Designing a minibinder for the molybdopterin synthase sulfur carrier subunit from Chloroflexota

Target sequence: MQITVRLAEPFWRSVGQRNLELELAEGARVADLLTVLHQRYPALVKEFTETPPHVFVGEREVTPETPLTDGGRVHLVWPIAGGSTQDD

Starting binder: SYTVSGLEKEFAKLEARIEALEENATEEDVQNLMDLNTSLKLQLGQKERDVAAEPPDSPKTKRKKKRLKKLRKRLGINKGKIEKIKKKVAQ

The predicted pose of the binder on its target:
Amino acid sequence: MQITVRLAEPFWRSVGQRNLELELAEGARVADLLTVLHQRYPALVKEFTETPPHVFVGEREVTPETPLTDGGRVHLVWPIAGGSTQDD
Amino acid sequence: SYTVSGLEKEFAKLEARIEALEENATEEDVQNLMDLNTSLKLQLGQKERDVAAEPPDSPKTKRKKKRLKKLRKRLGINKGKIEKIKKKVAQ
């Protein structure tokens, strides 16, 4: 199945492209997409370790267990500062 | 998960970059501003959904909702400014 990935800063700078097109096995999940990205673009291994991305399918944030569909669009965005439920 | 304060800081960063580019943007600068604004729109939307799922009678939750409403207004203003810059570059 075909998946389109949009990379936000800083990820697209590390790869040199904002849009990637990938072929994945049928029934692939977000975790499988991330594995393929790491294999094809080694620069992203370090980048994702230092700056773990938020992953969106459409307008909703998803998890590594989320299944993908053919022709799906995935957006990887940088994490915003924070990290606790205690806000402000 | 991220905080409303963190999101506010990211909006301020984008706004500073918009201001810096009003006179001397390139086509690549416009694309970068549009991508940053889209990324903040996505993250704002997710935070709005997360806060909407909190118990509604908490003073903290009410304050977060007000702050998020202000960010939504800023998102629209920033989009308009980026569109103006885009038009200047296209001329």
């Amino acid at each position: 199945m075909q998946i389109t990935v949009r990379l936000a800063e800083p990820f697209w700078r590390s790869v040199g492209q904002r849009n990637l097109e990938l072929e994945l096995a049928e029934g692939a999940r977000v975790a499988d997409l991330l594995t393929v990205l790491h294999q094809r673009y080694p620069a992203l291994v370090k980048e994702f370790t230092e700056t773990p991305p938020h992953v969106f399918v459409g307008e909703r944030e998803v998890t590594p267990e989320t299944p993908l569909t053919d022709g799906g669009r995935v957006h990887l965005v940088w994490p915003i500062a924070g990290g606790s439920t205690q806000d402000d | 998960s991220y905080t409303v304060s963190g999101l506010e800081k990211e909006f301020a960063k984008l706004e500073a970059r918009i201001e810096a580019l009003e006179e001397n943007a390139t086509e690549e600068d416009v694309q970068n501003l549009m991508d940053l604004n889209t990324s903040l729109k996505l993250q704002l939307g997710q935070k709005e959904r997360d806060v909407a799922a909190e118990p509604p009678d908490s003073p903290k939750t009410k304050r977060k909702k007000k702050r998020l409403k202000k960010l939504r207004k800023r998102l629209g203003i920033n989009k308009g400014k980026i569109e103006k810059i885009k038009k200047k570059v296209a001329q």

All structures and binding changes here are computed predictions, not measurements.

1. Is the N32W, Q43R mutant predicted to gain or lose affinity compared with the starting binder? Result: It loses predicted affinity. Binder position 32 trades a hydrogen bond to the target's Arg18 for contact with Glu9. Arg43 keeps the target's Phe56 and Val77, reaches His54 and Pro79, and leaves Ile80. The pose shifts, and the binder's N-terminus loses backbone hydrogen bonds to the target's Ala81 and Gly83. Either replacement could be responsible.

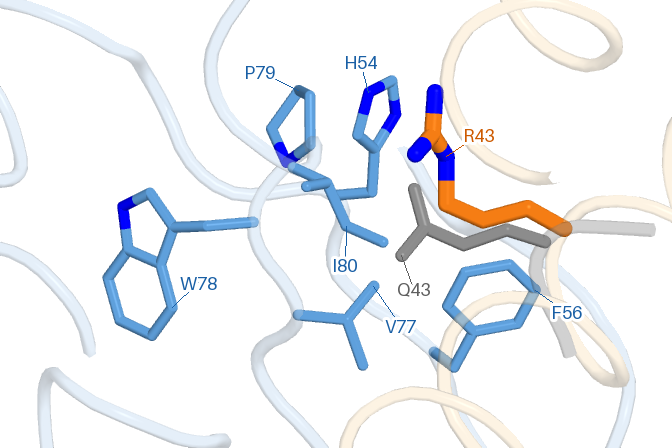
Q43R near His54, Phe56 and Val77, with the old side chain gray, the new one orange and target residues blue. In every panel, a dashed line is a polar contact in that particular model; a bond that most other predictions lack is treated as absent in the text.

2. Does R49V bind less well than the best design so far, still the starting binder? Result: Yes, less well in the prediction. Arg49, in binder helix 2, hydrogen-bonds to the backbone of the target's Glu59, despite lying near the positive Arg60. Valine's side chain cannot make that bond, which may explain why no reliable pose emerges.

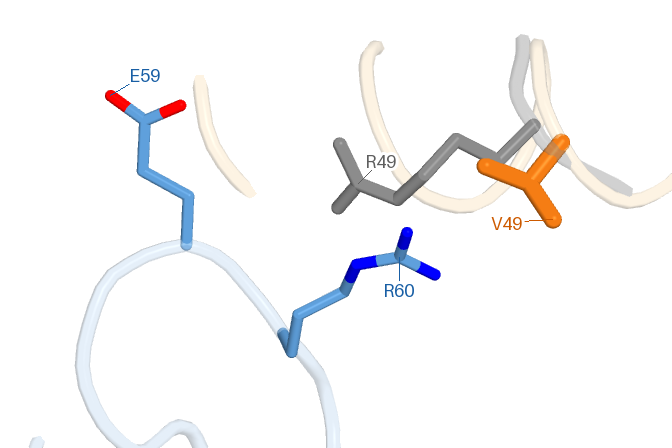
R49V beside the target's Glu59 and Arg60.

3. What would you expect from D35S? Result: Expect much weaker binding. Asp35, in binder helix 2, forms salt bridges with the target's Arg6 and Arg18. With a short, neutral serine there, the binder cannot be placed with confidence, suggesting that this charge pairing anchors it.

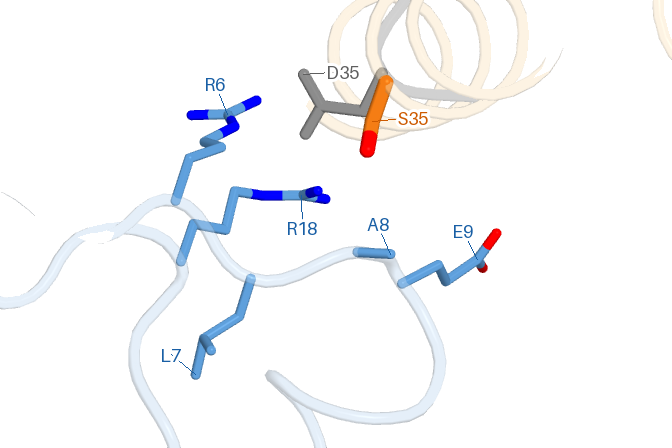
D35S with the target's Arg6 and Arg18.

4. Does Q31E improve binding, or is it a liability? Result: It improves predicted binding. The binder's Gln31 rests against the target's Arg18. Glutamate keeps that contact and adds salt bridges to Arg6 and Arg18, which may help in this particular design. Q31E is carried forward.

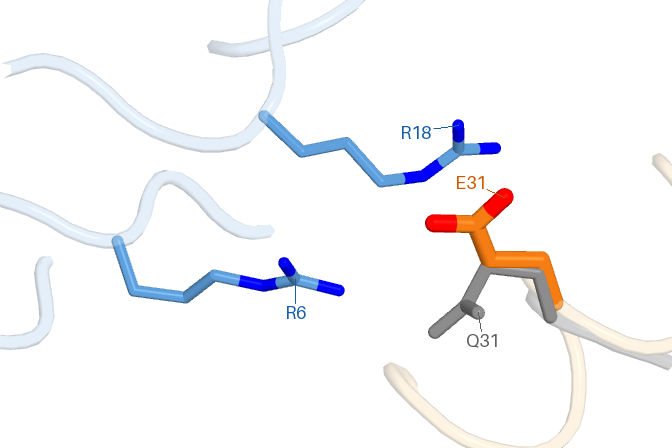
Q31E facing the target's Arg6 and Arg18.

5. Is S39M with S58A a gain or a loss for binding? Result: Seemingly a wash in the prediction, so neither is kept. The binder's Ser39 touches the target's Val77 and Trp78, and methionine extends to Ala8 and His75 as well. However, the binder's Glu10 stops leaning on Trp78, perhaps offsetting this. Binder loop position 58 makes no lasting target contact before or after.

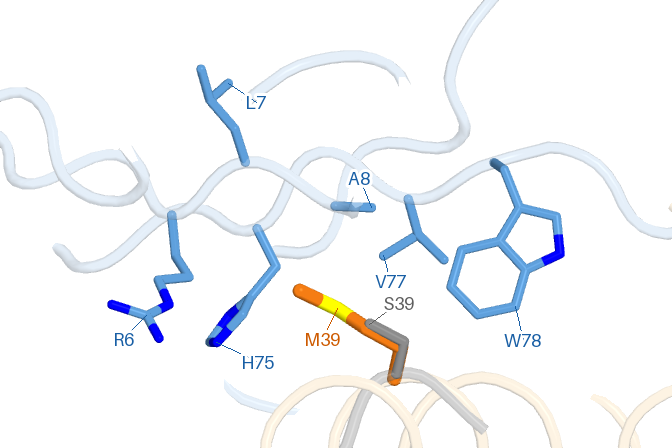
S39M among the target's Ala8, His75, Val77 and Trp78.

6. What is the expected outcome of L36E with K64R, relative to the best design so far? Result: Binding is likely impaired. Binder position 36 gives up hydrophobic contact with the target's Trp78 and puts a negative charge near Glu9, whose salt bridge to the binder's Arg17 disappears. In helix 3, Lys64 lies against the target's Asp88, whereas arginine only grazes Asp87 and Asp88. Repulsion is a plausible cause, but the replacements are not separated.

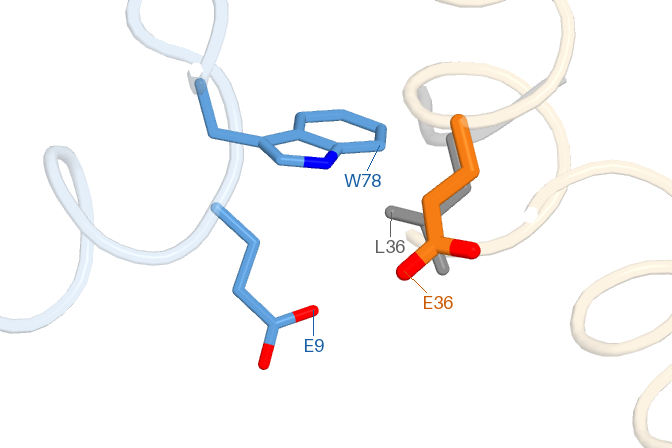
L36E near the target's Glu9 and Trp78.

7. Does the E31F, Q46F mutant gain or lose affinity? Result: It loses a great deal of predicted affinity. The binder's Glu31 pairs with the target's Arg6 and Arg18, while Gln46 touches Phe56 and Glu61 and hydrogen-bonds to the Glu61 backbone. Phenylalanine can supply neither polar interaction, and the mutant has no dependable pose. Each replacement's share is unknown.

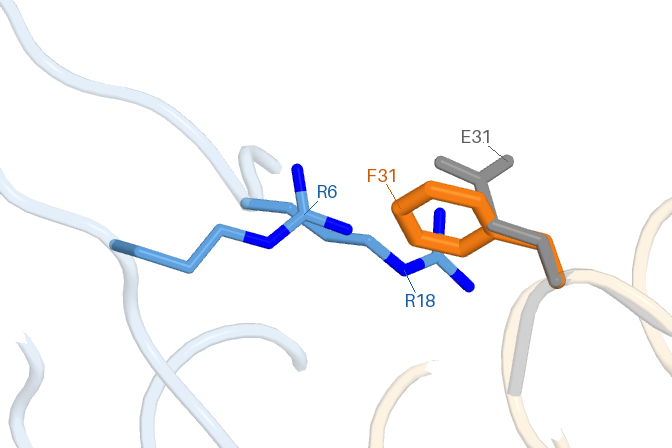
E31F laid onto the earlier design's pose, beside the target's Arg6 and Arg18.

8. Does N32F bind less well than the best design so far? Result: Yes, it is predicted to bind less well. The binder's Asn32 hydrogen-bonds to the target's Arg18, whereas phenylalanine settles against Glu9. The binder's Arg17 also loses its salt bridge to Glu9. Together with the first mutant, this suggests that a bulky ring suits this charged patch poorly.

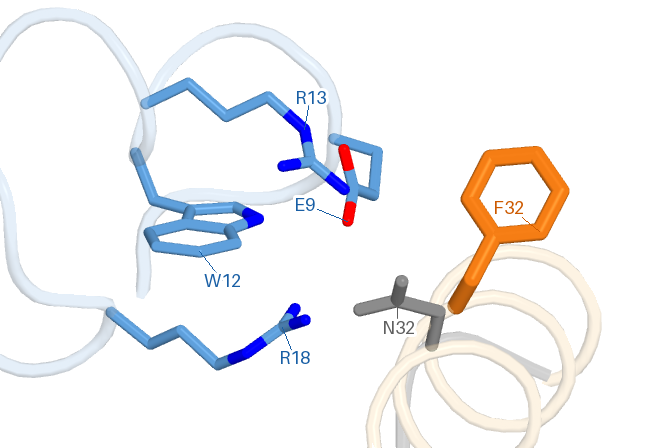
N32F among the target's Glu9, Trp12, Arg13 and Arg18.

9. What would you expect from N32D? Result: Expect roughly unchanged binding. In place of asparagine's hydrogen bond, aspartate forms salt bridges with the target's Arg13 and Arg18, but it also sits near the negative Glu9. Attraction and repulsion may cancel. The binder keeps Asn32.

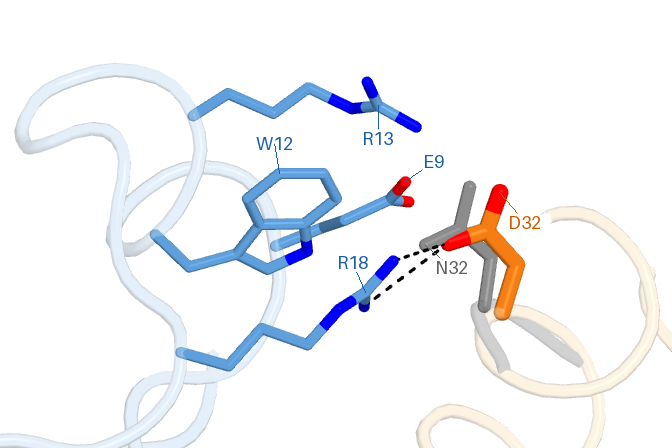
N32D with the target's Glu9, Arg13 and Arg18.

10. Does R17Y improve binding, or is it a liability? Result: It is a large predicted liability. Arg17, in binder helix 1, makes a salt bridge with the target's Glu9, although Arg13 is close by. Tyrosine removes the charge and leaves the pose uncertain, so the bridge probably outweighs any repulsion.

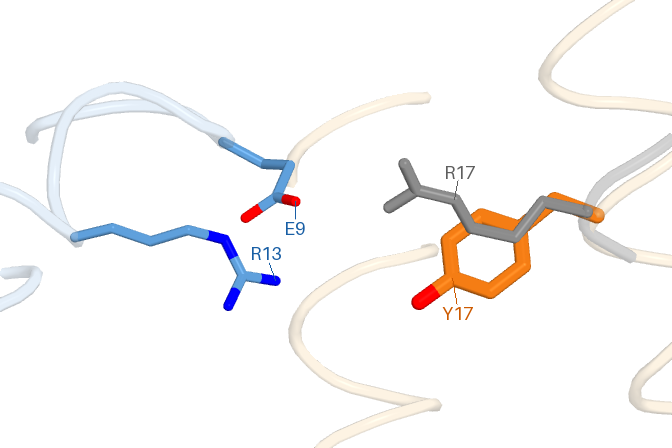
R17Y near the target's Glu9 and Arg13.

11. Is S39M with Q43L a gain or a loss for binding? Result: Seemingly a large gain in the prediction. The binder's Met39 again adds the target's Ala8 and His75 to Val77 and Trp78. One helical turn along, Leu43 keeps glutamine's contacts with Phe56, Val77 and Ile80 and adds His54. Nonpolar side chains plausibly cover this largely hydrophobic surface better. S39M brought no gain alongside S58A, but Q43L is not tested alone, so the pair may act together. Both are carried forward with Q31E.

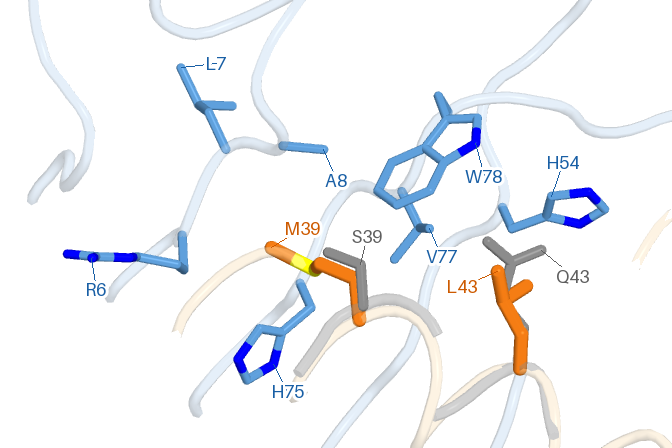
S39M and Q43L against the target's Ala8, His54, His75, Val77 and Trp78.

12. What is the expected outcome of E31K, relative to the new best design so far? Result: Binding is likely comparable. Lysine loses the salt bridges to the target's Arg6 and Arg18 but still lies along Arg18. The contacts do not explain why reversing the charge costs so little, though the improved hydrophobic contact may make these bridges dispensable. The binder keeps Glu31.

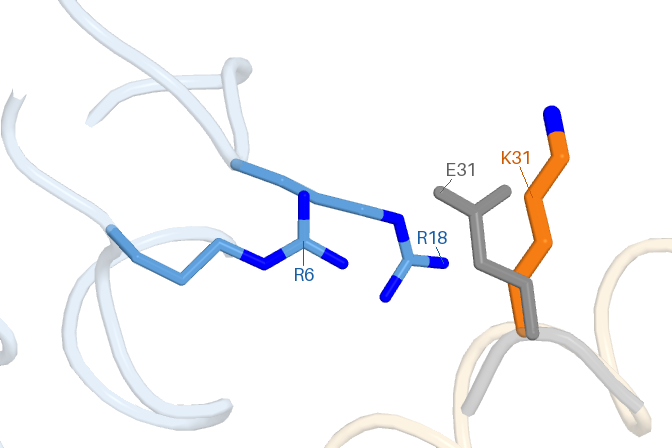
E31K beside the target's Arg6 and Arg18.

13. Does the M39Q mutant gain or lose affinity? Result: Its predicted affinity falls sharply. Glutamine still reaches the target's Ala8, Val77 and Trp78 but not His75, and the binder's Thr3 loses its backbone-to-backbone hydrogen bond with Ala81. Burying a polar amide where methionine sat is probably costly.

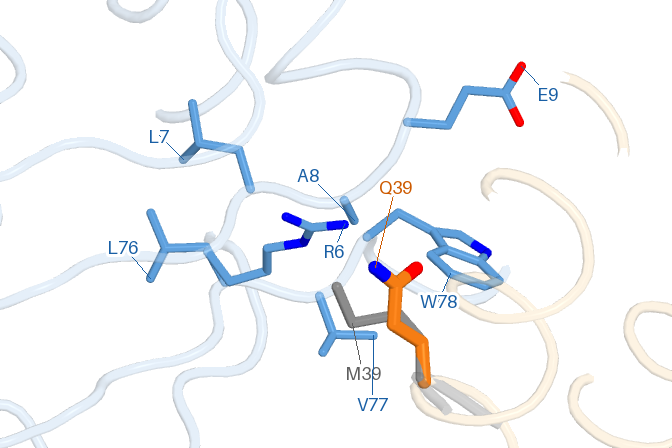
M39Q among the target's Ala8, Val77 and Trp78.

14. Does E31K with D35N bind less well than the best design so far? Result: Yes, far less well in the prediction. Both binder acids that pair with the target's Arg6 and Arg18 are gone, and no trustworthy pose remains. Since E31K alone is tolerated, the result points to losing Asp35, or both acids together, in keeping with D35S.

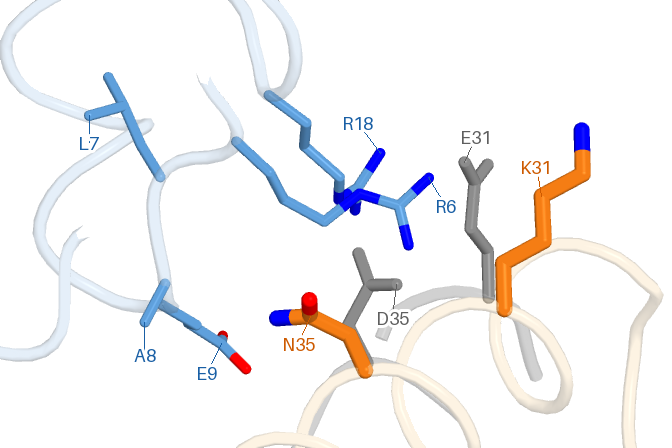
D35N and E31K facing the target's Arg6 and Arg18.

15. What would you expect from V4T with E31R? Result: Expect about the same binding. Binder position 4 keeps its backbone hydrogen bond to the target's Asp88 but no longer nestles against it. Arg31 gives up glutamate's salt bridges and rests against the target's Arg18 despite their like charges. As with E31K, position 31 appears tolerant while Asp35 remains. Neither replacement is kept.

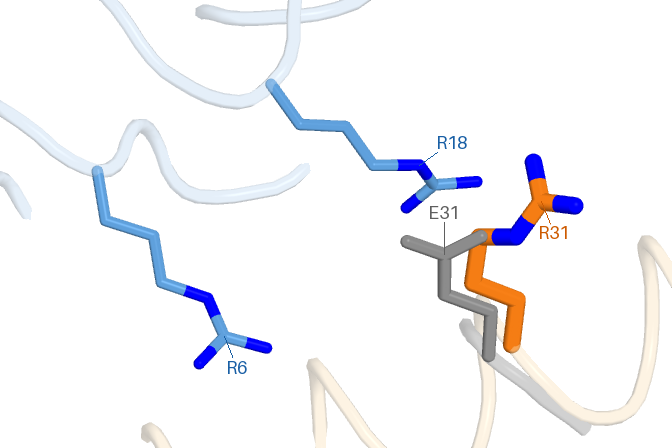
E31R next to the target's Arg6 and Arg18.

16. Does L43M improve binding, or is it a liability? Result: It is a predicted liability. Methionine keeps the target's Phe56, Val77 and Ile80 but loses His54. Both side chains are hydrophobic, so leucine's branched shape may simply fit better.

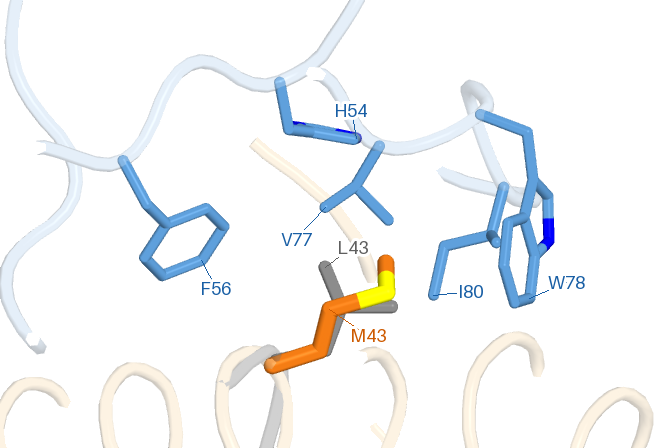
L43M near the target's His54, Phe56, Val77 and Ile80.

The best design overall is mutant 11, carrying Q31E, S39M and Q43L, and it is predicted to bind far better than the starting binder.

Final sequence: SYTVSGLEKEFAKLEARIEALEENATEEDVENLMDLNTMLKLLLGQKERDVAAEPPDSPKTKRKKKRLKKLRKRLGINKGKIEKIKKKVAQ

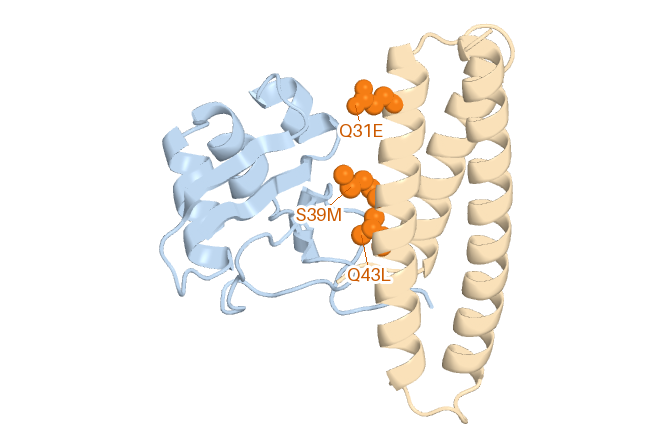
The final complex, with the target pale blue, the binder pale orange and the side chains that differ from the start as orange spheres.

The predictions favor a hydrophobic face on binder helix 2. Met39 and Leu43 together cover the target's surface around His54, Phe56, His75, Val77, Trp78 and Ile80, flanked by the binder's Leu36, Leu40 and Leu42. With that pair in place, glutamine at 39 or methionine at 43 is unfavorable.

Around this core, the predictions favor an acid at binder position 35 for the target's Arg6 and Arg18, Arg17 for the target's Glu9, and Arg49 for the Glu59 backbone. Position 32 suits a small polar residue, asparagine or aspartate. Glutamate helps at 31 early on, but the final design tolerates a positive charge there.

Avoid neutralizing binder position 35, putting an aromatic ring at 17 or 32, or shortening 49 to valine. Glutamate at 36, arginine at 43 or 64, and phenylalanine at 31 or 46 are also suspect, though each is seen only alongside another replacement.